The target was the B box-type domain-containing protein from Sulfolobaceae, possibly a single domain of it.

Target sequence: MRRPIFGLRNSLKCEICEEREARNTCSICGRSVCDLHFKEGICSICEMSMCELCKKNLSIGYCESCGSLICEECVAYSNGSRRICKKCAGLPPS

Starting minibinder sequence: SMFAEEAERLIEEFKNDPIKFKNNIPQRLHEVIDMMKEGKVPSEDRLEVIELFPMIFQGLKKGDEEIVEEALEKLREVLEKIEN

Predicted starting complex, target first:
């Protein structure tokens, strides 16, 4: 996109890169981000930290069995800081 | 500086309690992004920091401590640069 031609500076800078116009709002964290750091409703920061099983929630850590990032809802078994995801336990995701 | 302190926190946590580091690192990414926003960190430094996190995540997933340590050392170098 060419720079704004409407005579209105309505853009905030992308909260991730601070270079490009923020044209999108992340549905997960609410960050205002540019097109380069936004895909399918979420920003790139949330994308890289998203639960690999459900793709709906931010991860809280790794499954000790498969090494996937998983959210709280996709944990099948937890004993302190160790956890096994629903996929490795043979359960359906969410 | 708060950036230098965050770098030391991450490095020390990985050394002393790698399980805790692994469990917290998704949160730490978001905290660092927010810190850089509040500190109005220039684009080039932000992107350099952000590009190191995929290396950290990948190293943790593969159990490759050398990749994680290398990425954390680079992260420290960038974050220490930002403190001014």
């Amino acid at each position: 996109m060419r720079r704004p031609i409407f005579g209105l500076r309505n853009s905030l800078k992308c909260e991730i890169c601070e270079e490009r116009e923020a044209r999108n709002t992340c549905s997960i964290c609410g960050r205002s981000v540019c097109d380069l750091h936004f895909k399918e409703g979420i920003c790139s920061i949330c994308e890289m930290s998203m639960c690999e099983l459900c793709k709906k929630n931010l991860s809280i850590g790794y499954c000790e069995s498969c090494g996937s990032l998983i959210c709280e809802e996709c944990v099948a078994y937890s004993n302190g800081s160790r956890r096994i995801c629903k996929k490795c336990a043979g359960l359906p995701p969410s | 500086s708060m950036f230098a302190e965050e770098a030391e926190r991450l490095i020390e946590e990985f050394k002393n309690d790698p399980i805790k580091f692994k469990n917290n690192i998704p949160q730490r990414l978001h905290e660092v992004i927010d810190m850089m926003k509040e500190g109005k960190v220039p684009s080039e430094d932000r992107l350099e920091v952000i590009e190191l996190f995929p290396m950290i995540f990948q190293g943790l997933k593969k159990g490759d401590e050398e990749i994680v340590e290398e990425a954390l050392e680079k992260l420290r170098e960038v974050l220490e640069k930002i403190e001014n």

All structures and outcomes below were predicted rather than measured, and real binding may differ.

## Mutant 1: R46Y

In helix 4 of the binder, Arg46 formed a salt bridge with target Glu18 and a hydrogen bond to the backbone of target Glu15. R46Y was predicted to be very harmful, so the starting design remained the incumbent. No reliable pose emerged, perhaps because tyrosine could not replace the positive charge at this acidic loop.

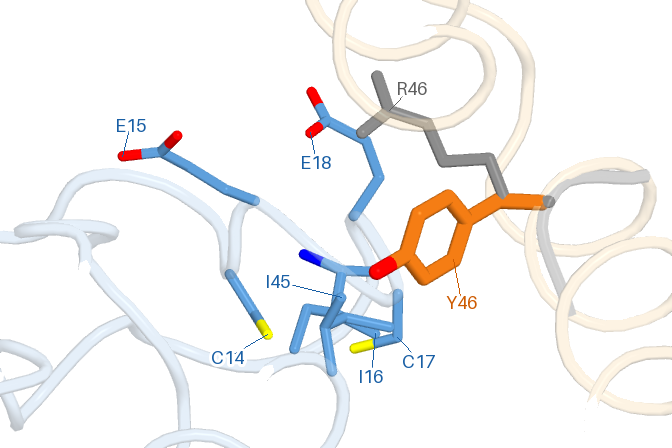
R46Y overlaid on the earlier pose near target Glu15 and Glu18, with the old side chain gray, the new one orange and target residues blue. Here and below, any dashes link polar atoms that lie close in one sampled model; the text goes by what most predictions agree on, which may be fewer bonds.

## Mutant 2: I19L and P54K

Binder Ile19, in helix 2, grazed target Ser81 and Arg82, while Pro54, in helix 4, rested against target Met48. The calculation favored I19L with P54K, and both were carried forward. Leu19 packed against target Ser81 and Lys54 kept the Met48 contact, although binder Ile50 lost target Ile16. Removing a proline may have steadied the helix, but neither substitution was tested alone.

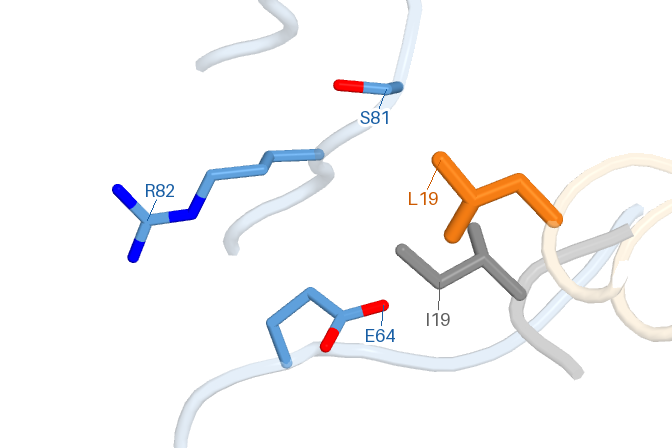
I19L beside target Glu64, Ser81 and Arg82.

## Mutant 3: I33F and K61W

Binder Ile33, in helix 3, lay against target Arg31 and Ile45, and Lys61, in helix 4, formed a salt bridge with target Glu52. I33F with K61W was computed to be favorable and became the incumbent.

In a shifted pose, Phe33 additionally reached target Glu15 and Ile16. Trp61 traded the salt bridge for packing against target Tyr62 and Glu64 and a hydrogen bond to the Cys63 backbone. Binder Ile25 gained target Tyr62 and Leu69, while binder Leu29 lost target Ile45 and Met48. The aromatic rings plausibly covered the surface better, though their contributions were not separated here.

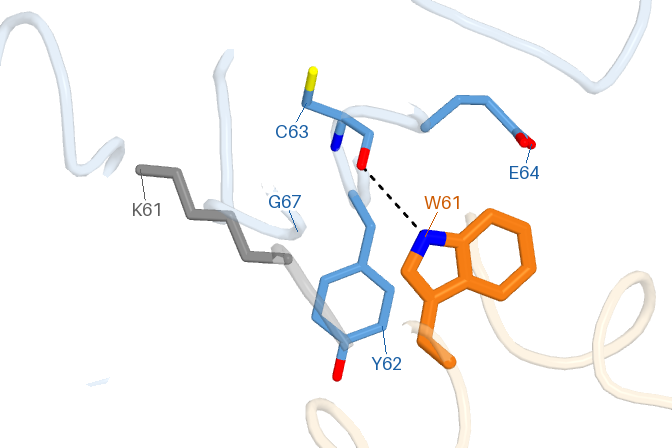
K61W near target Tyr62, Cys63 and Glu64, with the old binder overlaid on the new pose.

## Mutant 4: L19F and E51N

In the incumbent, Leu19 only brushed target Ser81, as Glu51 in helix 4 did target Met48. L19F with E51N was predicted to be harmless but no improvement, and was not kept. Phe19 grazed target Glu64 and Asn51 still skimmed Met48, suggesting that both positions were peripheral.

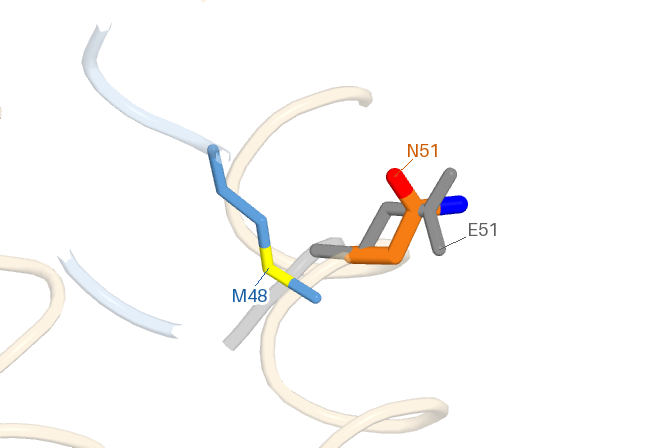
E51N beside target Met48.

## Mutant 5: A7G

Binder Ala7, in helix 1, had no consistent contact with the target. A7G was disfavored by the calculation and dropped. Glycine had none either, so contacts did not explain the result, though its flexibility may have weakened the helix.

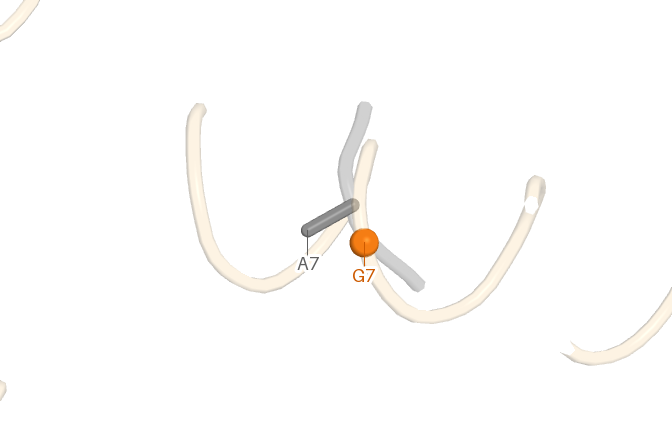
A7G, with no target residue close enough to draw.

## Mutant 6: P26K

Binder Pro26, in helix 3, sat against target Ser49 and Leu58. P26K was computed to be strongly unfavorable. The mutant could not be placed with confidence, possibly because a long, charged side chain fitted poorly where the compact ring had been.

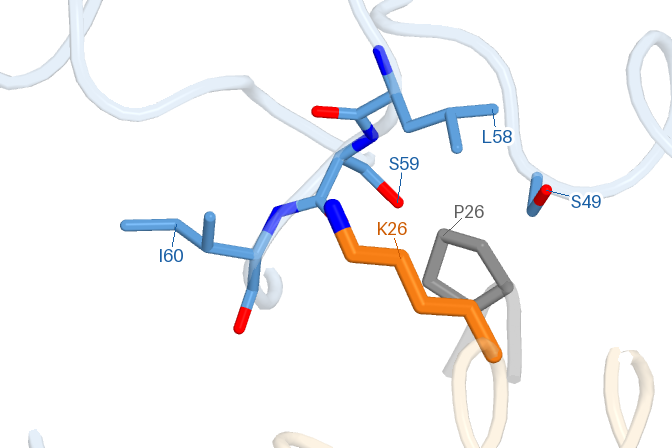
P26K near target Ser49, Leu58 and Ser59.

## Mutant 7: N23Q and H30M

Asn23, in a binder loop, hydrogen-bonded to target Arg83. His30, in helix 3, packed against target Cys29, Arg31 and Ile45 and hydrogen-bonded to that arginine. Together, N23Q and H30M were predicted to be very harmful. No dependable pose remained. Glutamine's extra length or methionine's poor hydrogen bonding could each have been responsible.

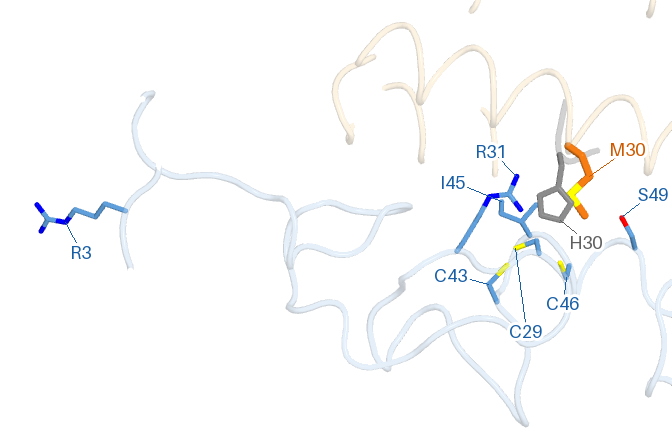
H30M among target Cys29, Arg31 and Ile45.

## Mutant 8: L19N and H30Q

L19N altered the binder's light contact with target Ser81, and H30Q replaced the ring lying against target Cys29, Arg31 and Ile45. The calculation disfavored the pair. Asn19 made no steady contact, and Gln30 kept the Arg31 hydrogen bond without the packing. A new salt bridge from binder Lys54 to target Glu52 did not compensate. Histidine's packing may therefore have mattered, although L19N could have shared the blame.

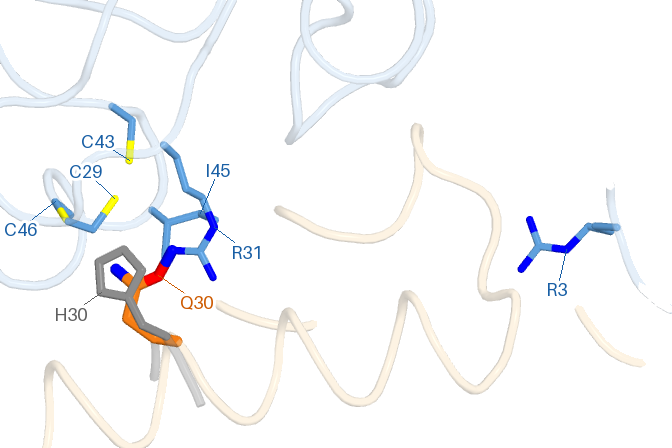
H30Q among target Cys29, Arg31 and Ile45.

## Mutant 9: N23S

N23S shortened the binder loop residue that hydrogen-bonded to target Arg83. This substitution was computed to be highly unfavorable. Ser23 only grazed target Ile60 and Arg83, so serine was probably too short to preserve the bond.

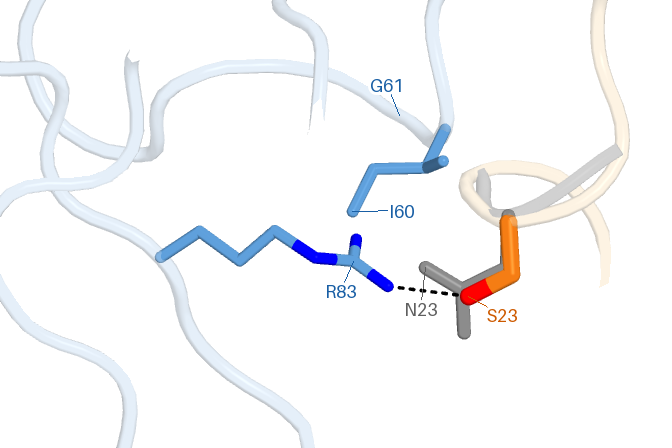
N23S near target Ile60, Gly61 and Arg83.

## Mutant 10: R46Q

Arg46 of the incumbent, still mutant 3, formed a salt bridge with target Glu18. R46Q was strongly disfavored by the calculation. Like tyrosine earlier, neutral glutamine gave no trustworthy pose, suggesting that hydrogen bonding ability could not stand in for arginine's charge and reach.

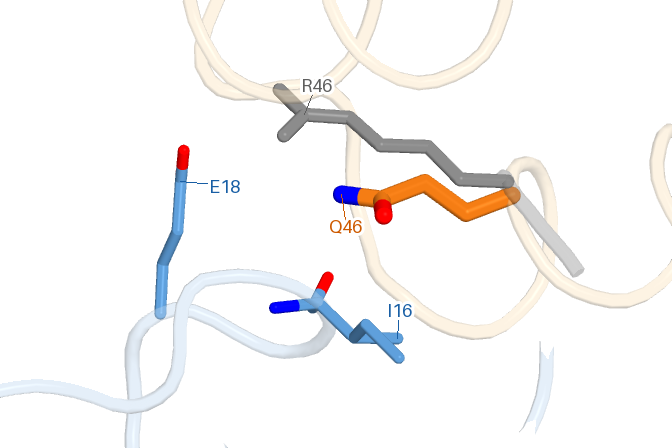
R46Q overlaid on the earlier pose beside target Ile16 and Glu18.

## Mutant 11: S43K

Binder Ser43, in helix 4, lay against target Cys17 and hydrogen-bonded to its backbone. S43K was predicted to be very harmful. Lys43 instead packed against target Glu18 and formed a salt bridge with Glu19. That charge pair was apparently a poor exchange for a close backbone contact.

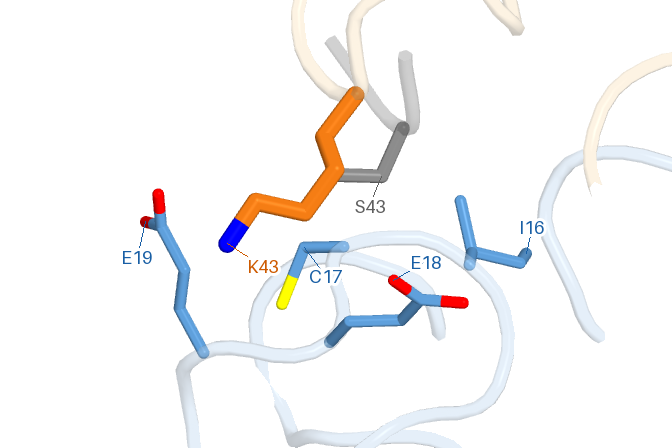
S43K beside target Cys17, Glu18 and Glu19.

## Mutant 12: E51K and K54E

Binder Glu51 skimmed target Met48, while binder Lys54 packed against it and hydrogen-bonded to its backbone. Swapping their charges through E51K and K54E was computed to be strongly unfavorable. No reliable pose was found. Glu54 could not have donated the same side-chain hydrogen bond and may have repelled target Glu52, but its effect was not isolated.

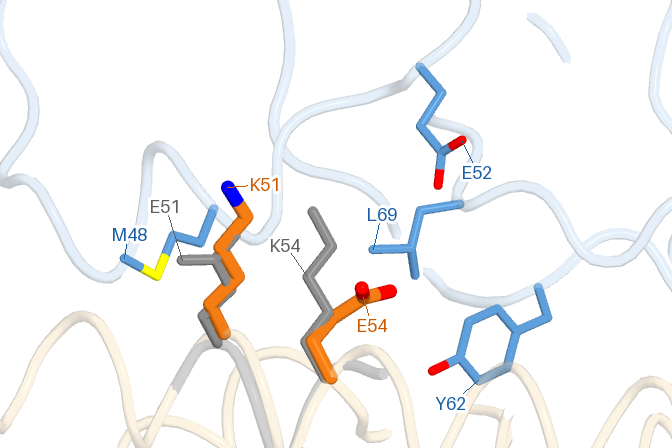
K54E and E51K near target Met48, Glu52 and Tyr62.

## Mutant 13: F33W and R46K

Binder Phe33 covered target Glu15, Ile16, Arg31 and Ile45, and binder Arg46 paired with target Glu18. The calculation heavily disfavored F33W with R46K. Although aromatic character and charge were conserved, the binder's placement became uncertain. Tryptophan may have been too bulky, lysine too short, or both.

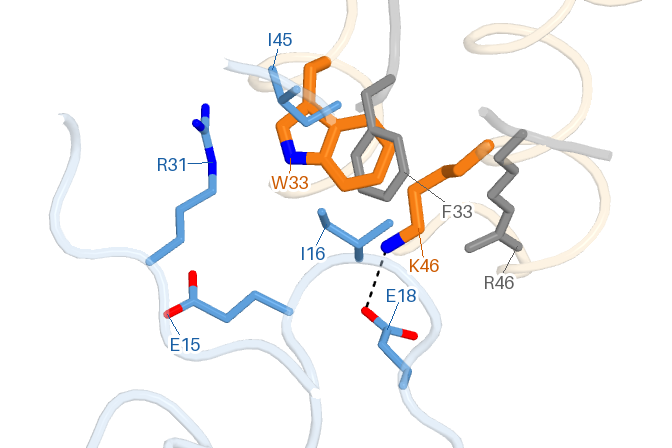
F33W and R46K near target Ile16, Glu18, Arg31 and Ile45.

## Mutant 14: S43I

S43I put a branched, nonpolar residue where the binder's serine had hydrogen-bonded to the backbone of target Cys17. It was computed to be highly unfavorable and yielded no convincing pose. Taken with S43K, this suggested that the site needed a small hydrogen bonding side chain.

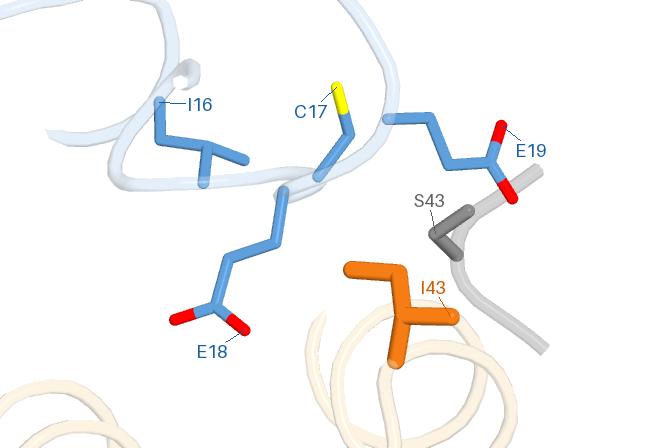
S43I beside target Ile16, Cys17 and Glu18.

## Mutant 15: K54Y and W61K

Binder Lys54 engaged target Met48, and binder Trp61 met target Tyr62, Cys63 and Glu64. K54Y with W61K was predicted to be very harmful, leaving mutant 3 as the incumbent. There was no dependable pose to inspect, but disturbing both sites may have loosened this end of helix 4.

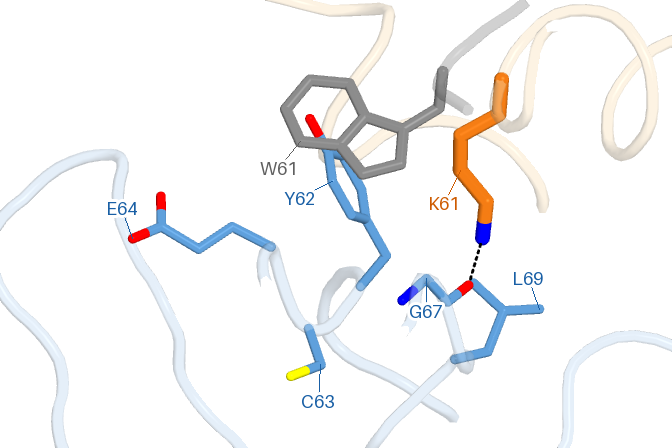
W61K near target Tyr62, Cys63 and Glu64.

## Mutant 16: I50L

Binder Ile50, in helix 4, rested on target Met48. The calculation strongly favored I50L, which became the incumbent. Leu50 reached both Ile45 and Met48 of the target. Binder Gln58 also gained a hydrogen bond to target Glu52, while binder Phe33 lost target Arg31. Moving the side-chain branch outward probably fitted this hydrophobic patch better, and leucine's preference for helices may have helped.

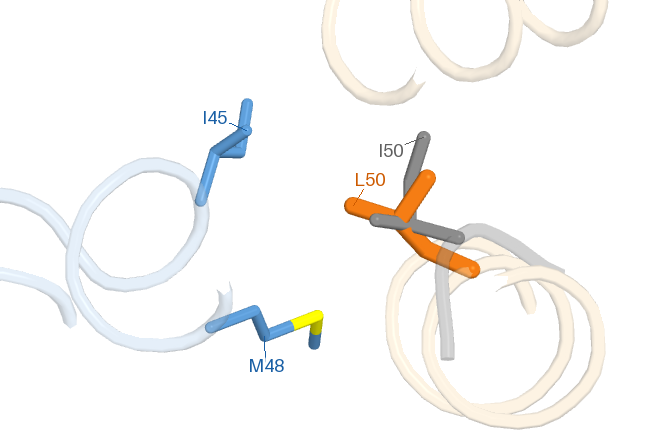
I50L beside target Ile45 and Met48.

## Mutant 17: F57Y and W61A

Binder Phe57, in helix 4, grazed target Tyr62, while binder Trp61 contacted target Tyr62, Cys63 and Glu64. F57Y with W61A was computed to be roughly neutral and was not adopted. Both new residues packed against Tyr62. Binder Lys54 gained a backbone hydrogen bond to that tyrosine, whereas binder Phe14 and Lys22 lost contacts with it. Tyr57 may have offset the loss of the tryptophan ring.

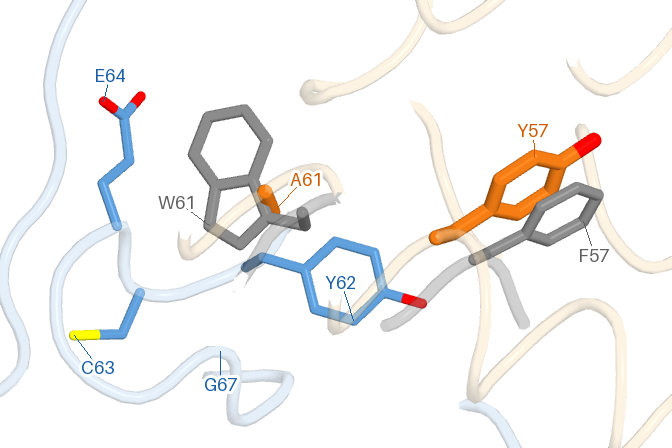
W61A and F57Y near target Tyr62, Cys63 and Glu64.

## Mutant 18: P26I

Binder Pro26 still lay against target Ser49 and Leu58. P26I was strongly disfavored by the calculation. Ile26 met target Ser59 instead, and the pose shifted, costing binder Lys22 its backbone hydrogen bond with target Tyr62 and its salt bridge with target Glu64. Since lysine had also fared badly, proline's compact, rigid shape seemed to matter more than hydrophobicity alone.

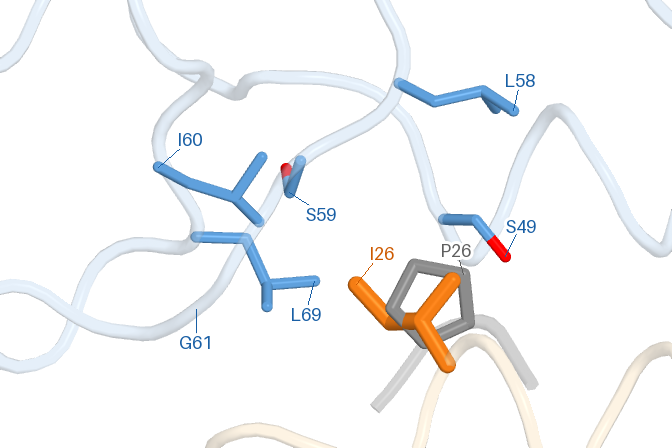
P26I near target Ser49, Leu58 and Ser59.

## Mutant 19: W61K

W61K restored the starting lysine where binder Trp61 packed against target Tyr62 and Glu64 and hydrogen-bonded to the Cys63 backbone. The reversal was predicted to be harmful and was discarded. Lys61 regained its salt bridge with target Glu52, but the pose shifted and binder Phe14 and Lys22 lost contacts with target Tyr62. Packing against that tyrosine, which both tryptophan and alanine had provided, appeared more useful here than the salt bridge.

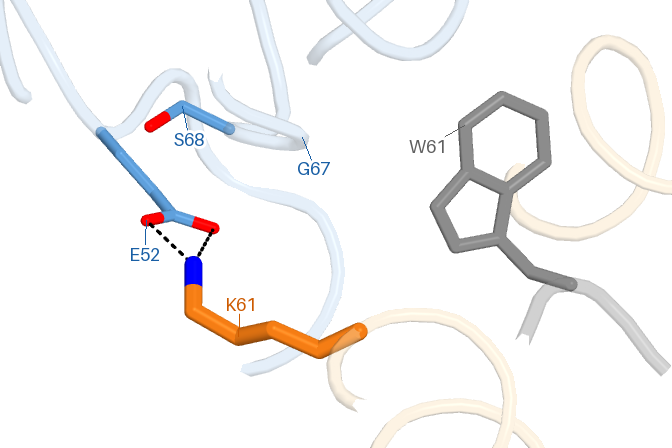
W61K near target Glu52, Gly67 and Ser68, with the old binder overlaid on the new pose.

## The resulting design

Mutant 16 was the best overall. It carried I19L, I33F, I50L, P54K and K61W, was computed to be far more favorable than the start, and had a confidently predicted interface.

Final sequence: SMFAEEAERLIEEFKNDPLKFKNNIPQRLHEVFDMMKEGKVPSEDRLEVLELFKMIFQGLWKGDEEIVEEALEKLREVLEKIEN

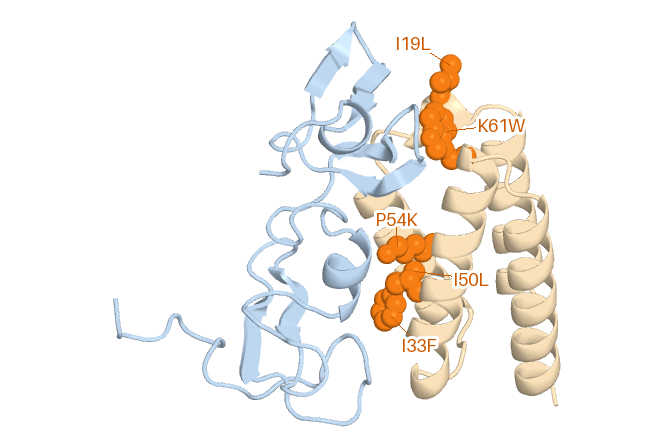
The whole final complex, with the target pale blue, the binder pale orange and side chains that differ from the start as orange spheres.

## What the predictions favored

The predictions favored nonpolar cover over target Ile45 and Met48, most clearly from leucine at binder position 50. Binder Phe33 and Lys54 flanked this patch, though each arrived alongside another substitution. Near target Tyr62, tryptophan was preferred to lysine at binder position 61, while alanine was tolerated when accompanied by Tyr57.

Around these contacts, the predictions favored precisely sized binder residues: Arg46 for target Glu18, a small Ser43 for the backbone of target Cys17, Asn23 for target Arg83, and a compact Pro26 against target Ser49 and Leu58. Binder His30 also appeared worth keeping beside target Arg31, on evidence from paired substitutions only.

The changes to avoid in the binder, by these calculations, were neutralizing position 46, enlarging position 43, shortening position 23, replacing Pro26, swapping the charges at positions 51 and 54, and putting glycine at helical position 7.